# Mutating a nanobody against Protein LURP-one-related 6

The target is Protein LURP-one-related 6, from Mesangiospermae.

Target sequence: MNNSIPVVSKIFCSSTPTMLMIRRRPIVVNGGGFVVTDLNHNVIFVIDGCGILGSKRELMVKDGEGEPILFVSRKVGIVQALSTRNKWNGYSMDYQGKDKLVFSLTDPKSCIATSTPMRIHIEPMRHCTNWDYEIGGSFADRDCRIIDCTGKTVAQMGKKDLIGGKDFYHVEVQAGYDQAFIIGVMAILDNINGESTRC

Starting nanobody, numbered sequentially along the chain: QVQLQESGGGLVQAGGSLRLSCAASGRTSGILRMGWFRQAPGTEREFVAAIFWSSGSTYYADSVKGRFTISIDKAKNTVYLQMNSLKPEDTAVYYCAANVILSSGDLELYWGQGTQVTVSS

The predicted pose of the binder on its target:
Amino acid sequence: MNNSIPVVSKIFCSSTPTMLMIRRRPIVVNGGGFVVTDLNHNVIFVIDGCGILGSKRELMVKDGEGEPILFVSRKVGIVQALSTRNKWNGYSMDYQGKDKLVFSLTDPKSCIATSTPMRIHIEPMRHCTNWDYEIGGSFADRDCRIIDCTGKTVAQMGKKDLIGGKDFYHVEVQAGYDQAFIIGVMAILDNINGESTRC
Amino acid sequence: QVQLQESGGGLVQAGGSLRLSCAASGRTSGILRMGWFRQAPGTEREFVAAIFWSSGSTYYADSVKGRFTISIDKAKNTVYLQMNSLKPEDTAVYYCAANVILSSGDLELYWGQGTQVTVSS
């Protein structure tokens, strides 16, 4: 009945905009990653980086109870090595069944001078014909956005009134959008930028 | 490819116990999660229990909580299901399953051949 747009699960969609606070972890703590809290310091998500299988291309998003909810991996192989883009897959974790591919993200390889943005496809097919979301702005500068195919900003990263560089930042997620999906995208961006999810 | 071989099934009286084993062989380096499903005749295969390989976190169907315990031996690439206080409704073929991350980055699901568990009243 709600105006929600689930990707991982409807339970991660709020009827109101949500501010998520993100703090990076040292690599010696569960292979790095980061912790996501609400404004009251309740843990909402935890992201494990390379500590899952010792692979820097794999990420696990857990809920506040420590339950795995979203697994993310970067594709590799000869086809990917020859491609101008990297591809990441996100799988929802179904504790009673089979995990499902729920999104993919394409990332232009850094050696290619192009203005093509990172694009996200929701799996299976959604409303848009070409792509469902794209990434704007700069993750490194903490001025990053997720934009839907109509041009609406659905998540906005920011860093204001914070001490200590880039270890602590926030993401505002618009009402109805899946927070676990948004955080999964943030984990990929963190990895691409060589930060706490990359060992 | 990954191969899964179950063992330990059999006939047991209600209230009894059985321990199932599932050994994984082949390309086992990418195991993310292993678990057990069961299927009684005329029904769909249903989830029983799962364990995540790296963390050891466990998950159970409501119908088996408190009676069944899943565990792993990482050195042997083996998952176990200790089934206690067995009931006739636990009668089913029990299947081992594994989620494996391939070198390509794809996540695949592998199944064992199944082992019969029969609980007599």

All structures and mutation effects here are computed predictions, not measurements.

## G105->P

Predicted affinity after G105->P stands below that of the starting design. G105, in the nanobody's CDR3, makes a backbone hydrogen bond to the target's S73, while the mutant has no reliable binding pose. Proline lacks a backbone NH and restricts how a loop can bend, either of which could disturb that bond.

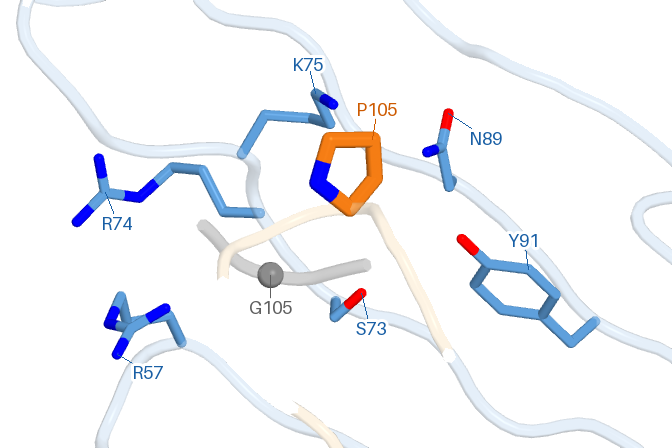
G105->P laid onto the earlier pose near target S73, R74 and K75, with the old side chain gray, the new one orange and target residues blue. Dashes in these pictures mark polar contacts in a single prediction; the discussion ignores those that don't recur across predictions.

## Y59->F

Y59->F is a predicted loss for binding. In CDR2, Y59 rests against the target's E67, P68 and Y95; with phenylalanine there, the nanobody cannot be placed with confidence. Only a hydroxyl has been removed, so this spot may prefer a side chain with a polar tip.

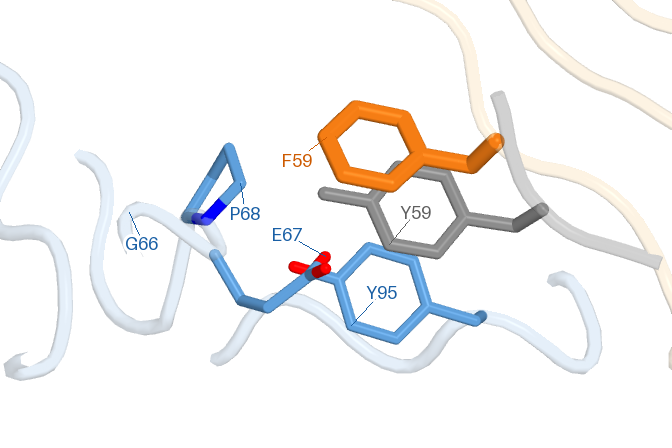
Y59->F beside target E67, P68 and Y95.

## L107->N

Against the target, L107->N is expected to make for a worse binder. The CDR3 leucine lies against the target's Y91 and D99, and the mutant's pose is uncertain. Asparagine is similar in size but polar, and probably covers the tyrosine ring less well.

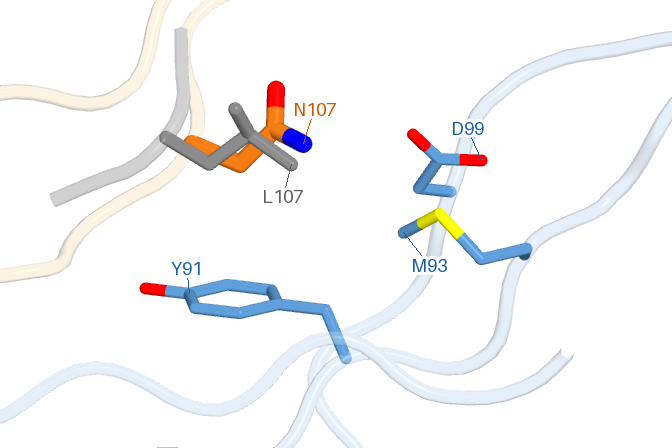
L107->N laid onto the earlier pose near target Y91, M93 and D99.

## D106->N

Modelled binding after D106->N is weaker. D106 in CDR3 forms a salt bridge with the target's K75, and no convincing pose emerges once it is replaced. Asparagine keeps nearly the same shape without the negative charge, which suggests that the charge is what counts.

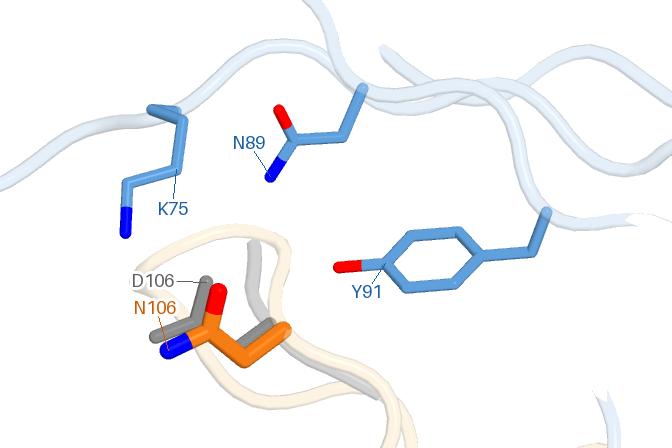
D106->N laid onto the earlier pose near target K75, N89 and Y91.

## G30->T

With G30->T in place, predicted binding is about the same as for the best design so far, still the starting sequence. Neither glycine nor threonine at this CDR1 position keeps steady contact with the target. Elsewhere, the nanobody's S54 gains a hydrogen bond to the backbone of target I52, but it brings no clear benefit and the mutation is not kept.

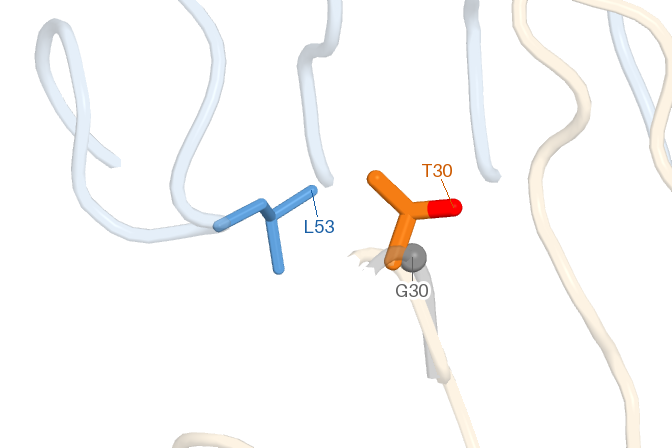
G30->T with target L53.

## S104->R

Computed affinity after S104->R falls below that of the best design so far. S104 in CDR3 pairs with the target's V76 through a backbone-to-backbone hydrogen bond, whereas the mutant finds no dependable pose. Arginine could in principle make the same bond, so the trouble is probably its side chain, which brings bulk and positive charge near the target's K75.

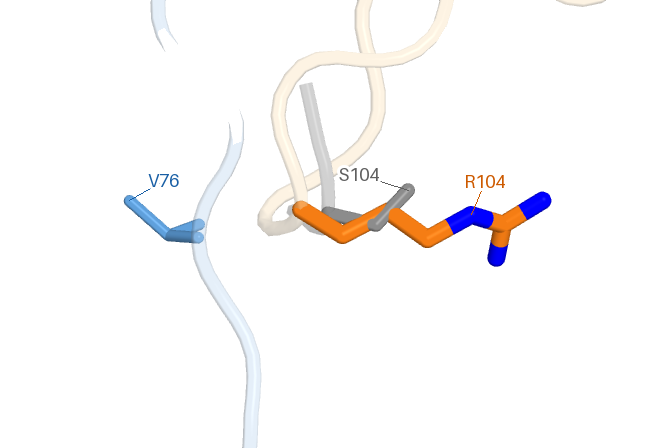
S104->R beside target V76.

## G105->T

G105->T is a loss for binding in the prediction. The glycine's backbone hydrogen bond to target S73 gives way to an unresolved pose. Unlike proline, threonine retains a backbone NH, so a missing NH cannot explain both results. The loop more likely needs glycine's small size or its freedom to bend.

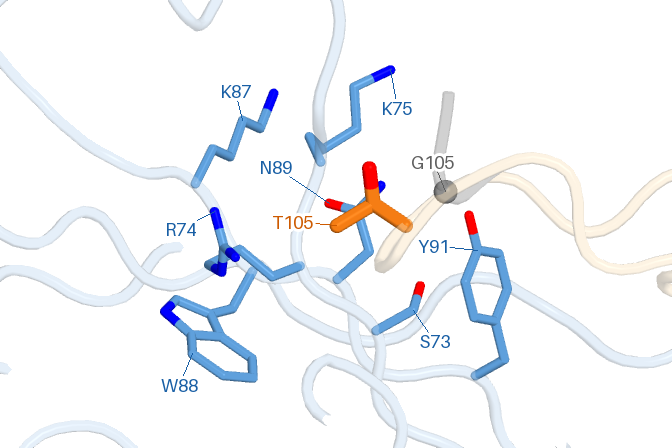
G105->T laid onto the earlier pose near target S73, K75, N89 and Y91.

## F52->Q

F52->Q makes for a worse predicted binder. F52 in CDR2 sits on a nonpolar patch formed by the target's M60, P68 and M93, and the glutamine version has no trustworthy placement. Methionine and proline are good partners for an aromatic ring, and a flexible polar amide is presumably a poor substitute.

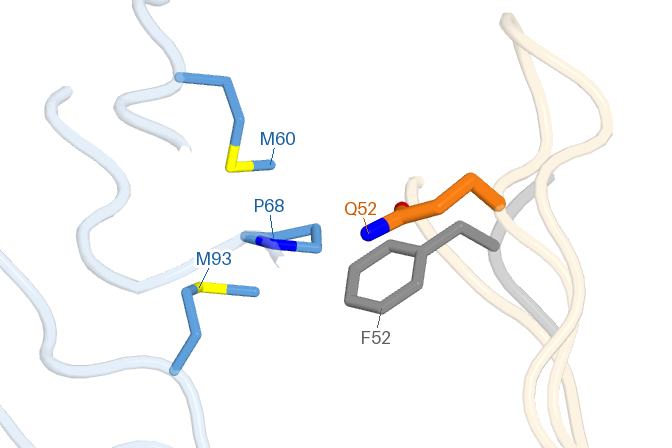
F52->Q among target M60, P68 and M93.

## Y59->K

Binding after Y59->K is predicted to be stronger. Where the tyrosine touched the target's E67, P68 and Y95, the lysine leans only on Y95, so the shorter contact list does not explain the gain. Lysine does combine a hydrocarbon stem with a polar tip, which phenylalanine lacks, and its charge may suit the nearby E67, although no salt bridge appears. This mutant becomes the best design so far, and K59 is carried forward.

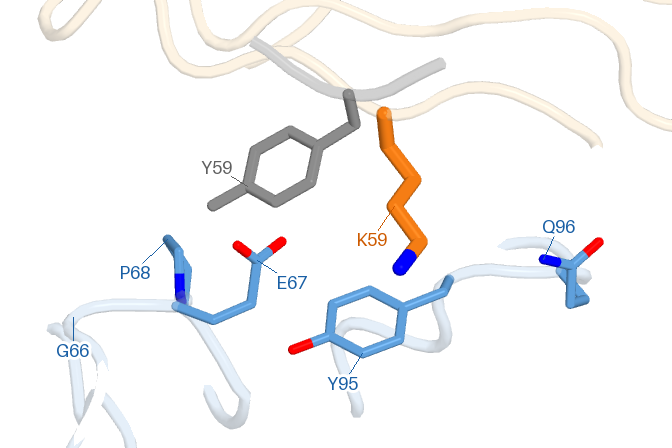
Y59->K beside target E67, P68, Y95 and Q96.

## I101->D

With I101->D in place, modelled binding is far weaker than for the best design so far. In that design, I101 of CDR3 nestles against the target's L53, E58 and F71; the mutant cannot be reliably positioned. Aspartate would put a negative charge against two hydrophobic residues and next to a glutamate, a likely mismatch on both counts.

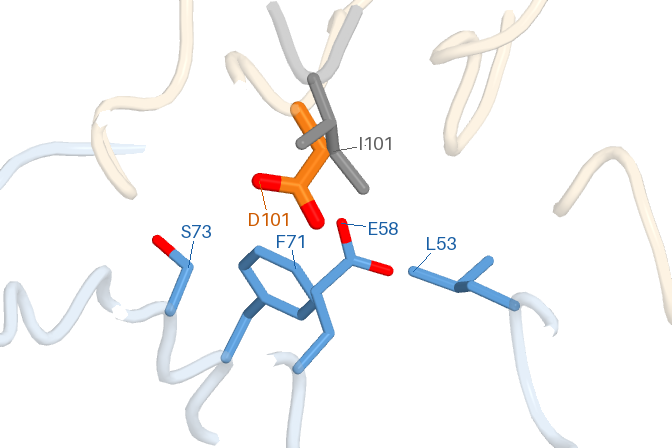
I101->D laid onto the earlier pose near target L53, E58 and F71.

## R33->T

Expected affinity after R33->T stands far below that of the best design so far. R33 reaches from CDR1 to form a salt bridge with the target's D99, and without it the pose becomes uncertain. Threonine is short and neutral, so it probably cannot span the gap or replace the attraction.

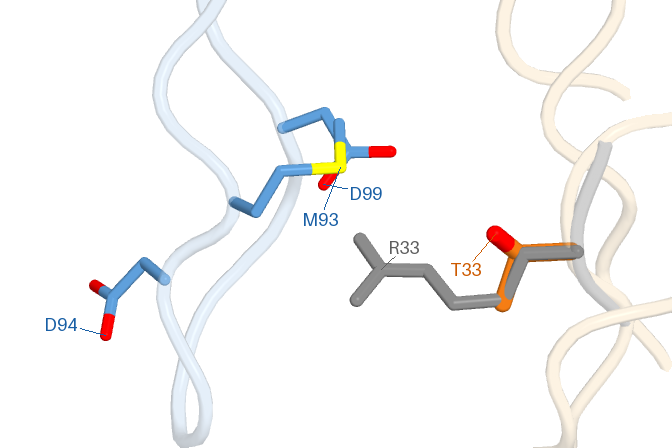
R33->T laid onto the earlier pose near target M93, D94 and D99.

## L32->W

L32->W is a large predicted loss for binding. L32 in CDR1 fits against the target's F71 and M93, but the tryptophan mutant yields no credible pose. Both side chains are hydrophobic, which points to size and shape: the rigid double ring may not fit where leucine does.

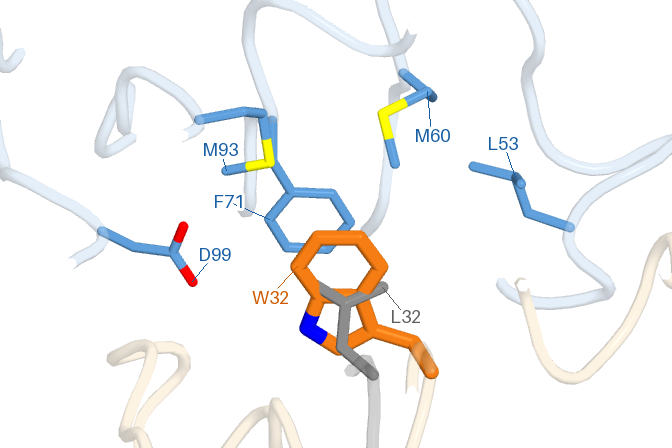
L32->W among target L53, M60, F71 and M93.

## I101->H

Against the target, I101->H is computed to make for a much worse binder. The isoleucine's contacts with target L53, E58 and F71 again give way to an uncertain pose. Histidine avoids aspartate's negative charge yet also fares badly, so the common problem seems to be replacing a branched, nonpolar side chain with a polar one.

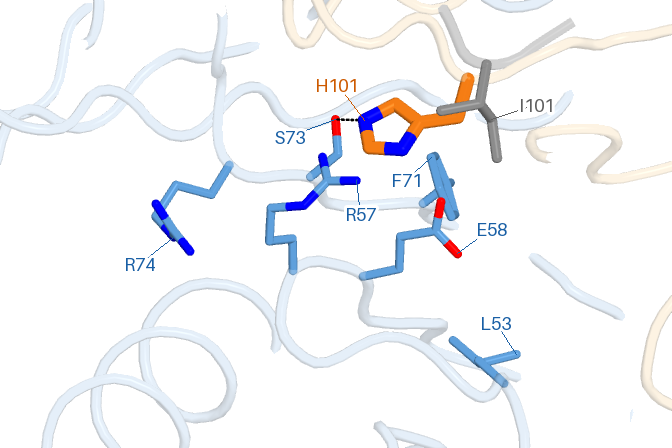
I101->H beside target L53, E58 and F71.

## R33->N

Predicted binding after R33->N is much weaker. The arginine that paired with target D99 is gone, and no clear pose remains. Asparagine can form hydrogen bonds, but like threonine it is short and uncharged. Together, the two mutants suggest a need for arginine's reach, its charge or both.

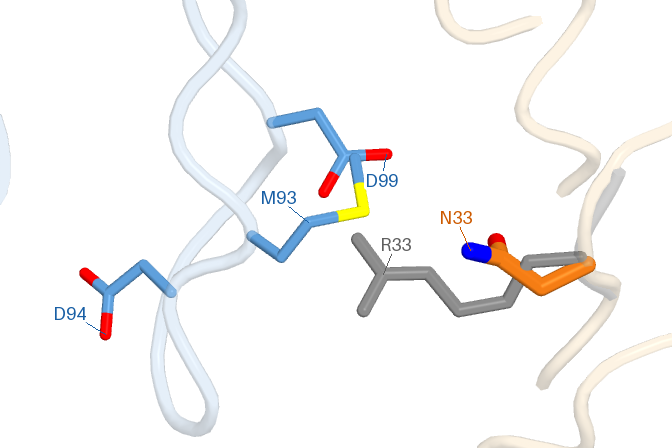
R33->N laid onto the earlier pose near target M93, D94 and D99.

## G105->W

With G105->W in place, binding is expected to be far weaker than for the best design so far. Tryptophan replaces the glycine whose backbone bonds to target S73, leaving the nanobody without a well-defined pose. Three very different side chains have now lowered the prediction here, consistent with a close approach that leaves little room for any of them.

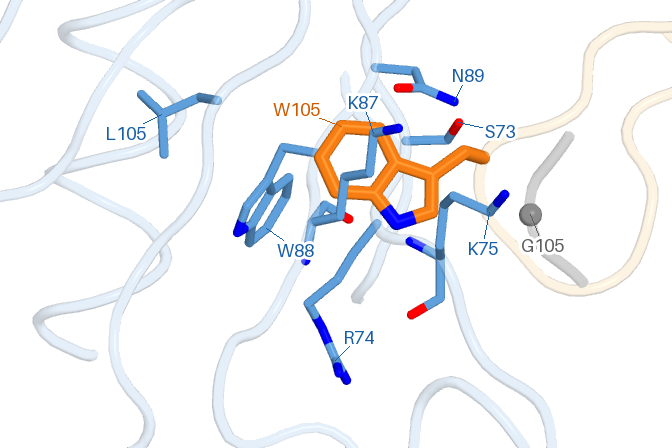
G105->W laid onto the earlier pose near target S73, R74, K75 and N89.

## S104->D

Modelled affinity after S104->D stands above that of the best design so far. The aspartate keeps serine's backbone hydrogen bond with target V76 and adds a salt bridge to target K75. Elsewhere, the nanobody's D106 now also presses against K75, and its A50 meets the target's Y95.

Since arginine at this position lowered the prediction, charge pairing with K75 is a plausible explanation for both results. D104 joins K59 in the best design so far.

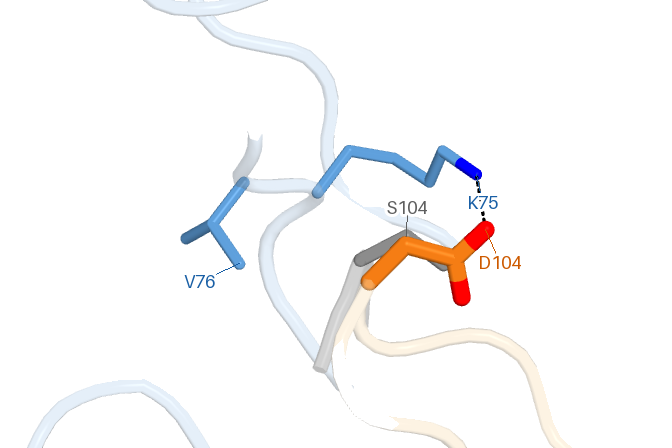
S104->D beside target K75 and V76.

## S57->H

S57->H is a large predicted gain for binding. S57 in CDR2 has no steady contact with the target, while histidine hydrogen-bonds to the target's E67 and lies against both E67 and P68. Its ring probably bridges a gap that serine is too short to cross, offering a polar nitrogen to the glutamate and a flat face to the proline.

The nanobody's E108 also ends up near the target's D99, a meeting of like charges that does not cancel the gain. H57 is kept.

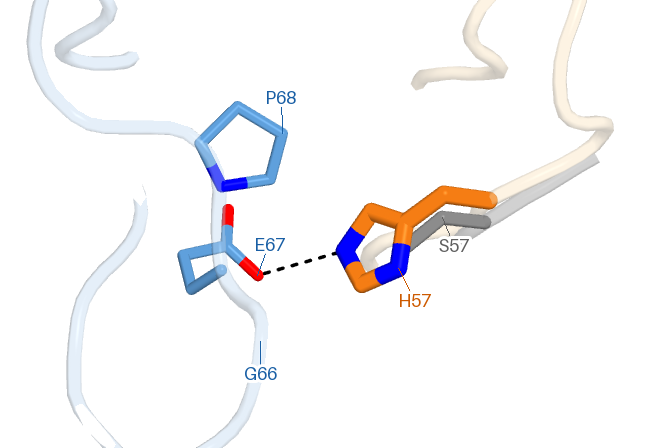
S57->H beside target G66, E67 and P68.

## The resulting design

The best design overall carries S57->H + Y59->K + S104->D. It is predicted to bind far better than the starting nanobody, and its interface is modelled with confidence.

Final sequence: QVQLQESGGGLVQAGGSLRLSCAASGRTSGILRMGWFRQAPGTEREFVAAIFWSSGHTKYADSVKGRFTISIDKAKNTVYLQMNSLKPEDTAVYYCAANVILSDGDLELYWGQGTQVTVSS

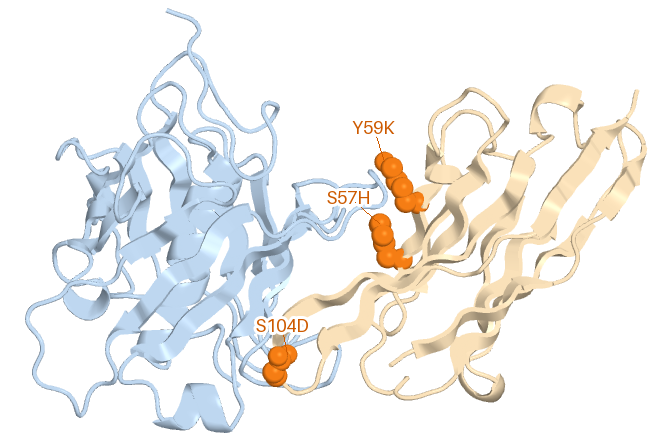
The whole final complex, with the target pale blue, the nanobody pale orange and the side chains that differ from the start as orange spheres.

## What this target wants from a binder

The predictions favor well-fitted hydrophobic side chains over the target's nonpolar surface. In the final model, the nanobody's L32, I101 and L107 all touch target F71, with L32 also reaching I52, M60 and M93, and L107 reaching Y91. The nanobody's F52 covers target P68 and M93. Polar replacements at 52, 101 and 107 are disfavored, as is a bulky tryptophan at 32.

Along the target's S73 to V76 stretch, the predictions favor backbone pairing supported by negative charge. The nanobody's D104 and D106 both form salt bridges with target K75, and D106 also hydrogen-bonds to target N89. Between them, glycine is preferred at 105 over every replacement tried. Arginine at 104 and a neutral amide at 106 are best avoided.

Near the target's E67, P68 and Y95, the favored side chains combine a packing surface with a polar group: histidine at nanobody position 57 and lysine at 59, where phenylalanine is disfavored. Framework residues F37 and F47 also lie against target Y95, though neither was mutated.

Finally, the predictions favor arginine at nanobody position 33 over short, neutral side chains. It pairs with target D99 in earlier designs, but in the final model it rests on M93 and hydrogen-bonds to the backbone of M93 and D94, so its value may lie in reach and hydrogen bonding as much as in any one salt bridge.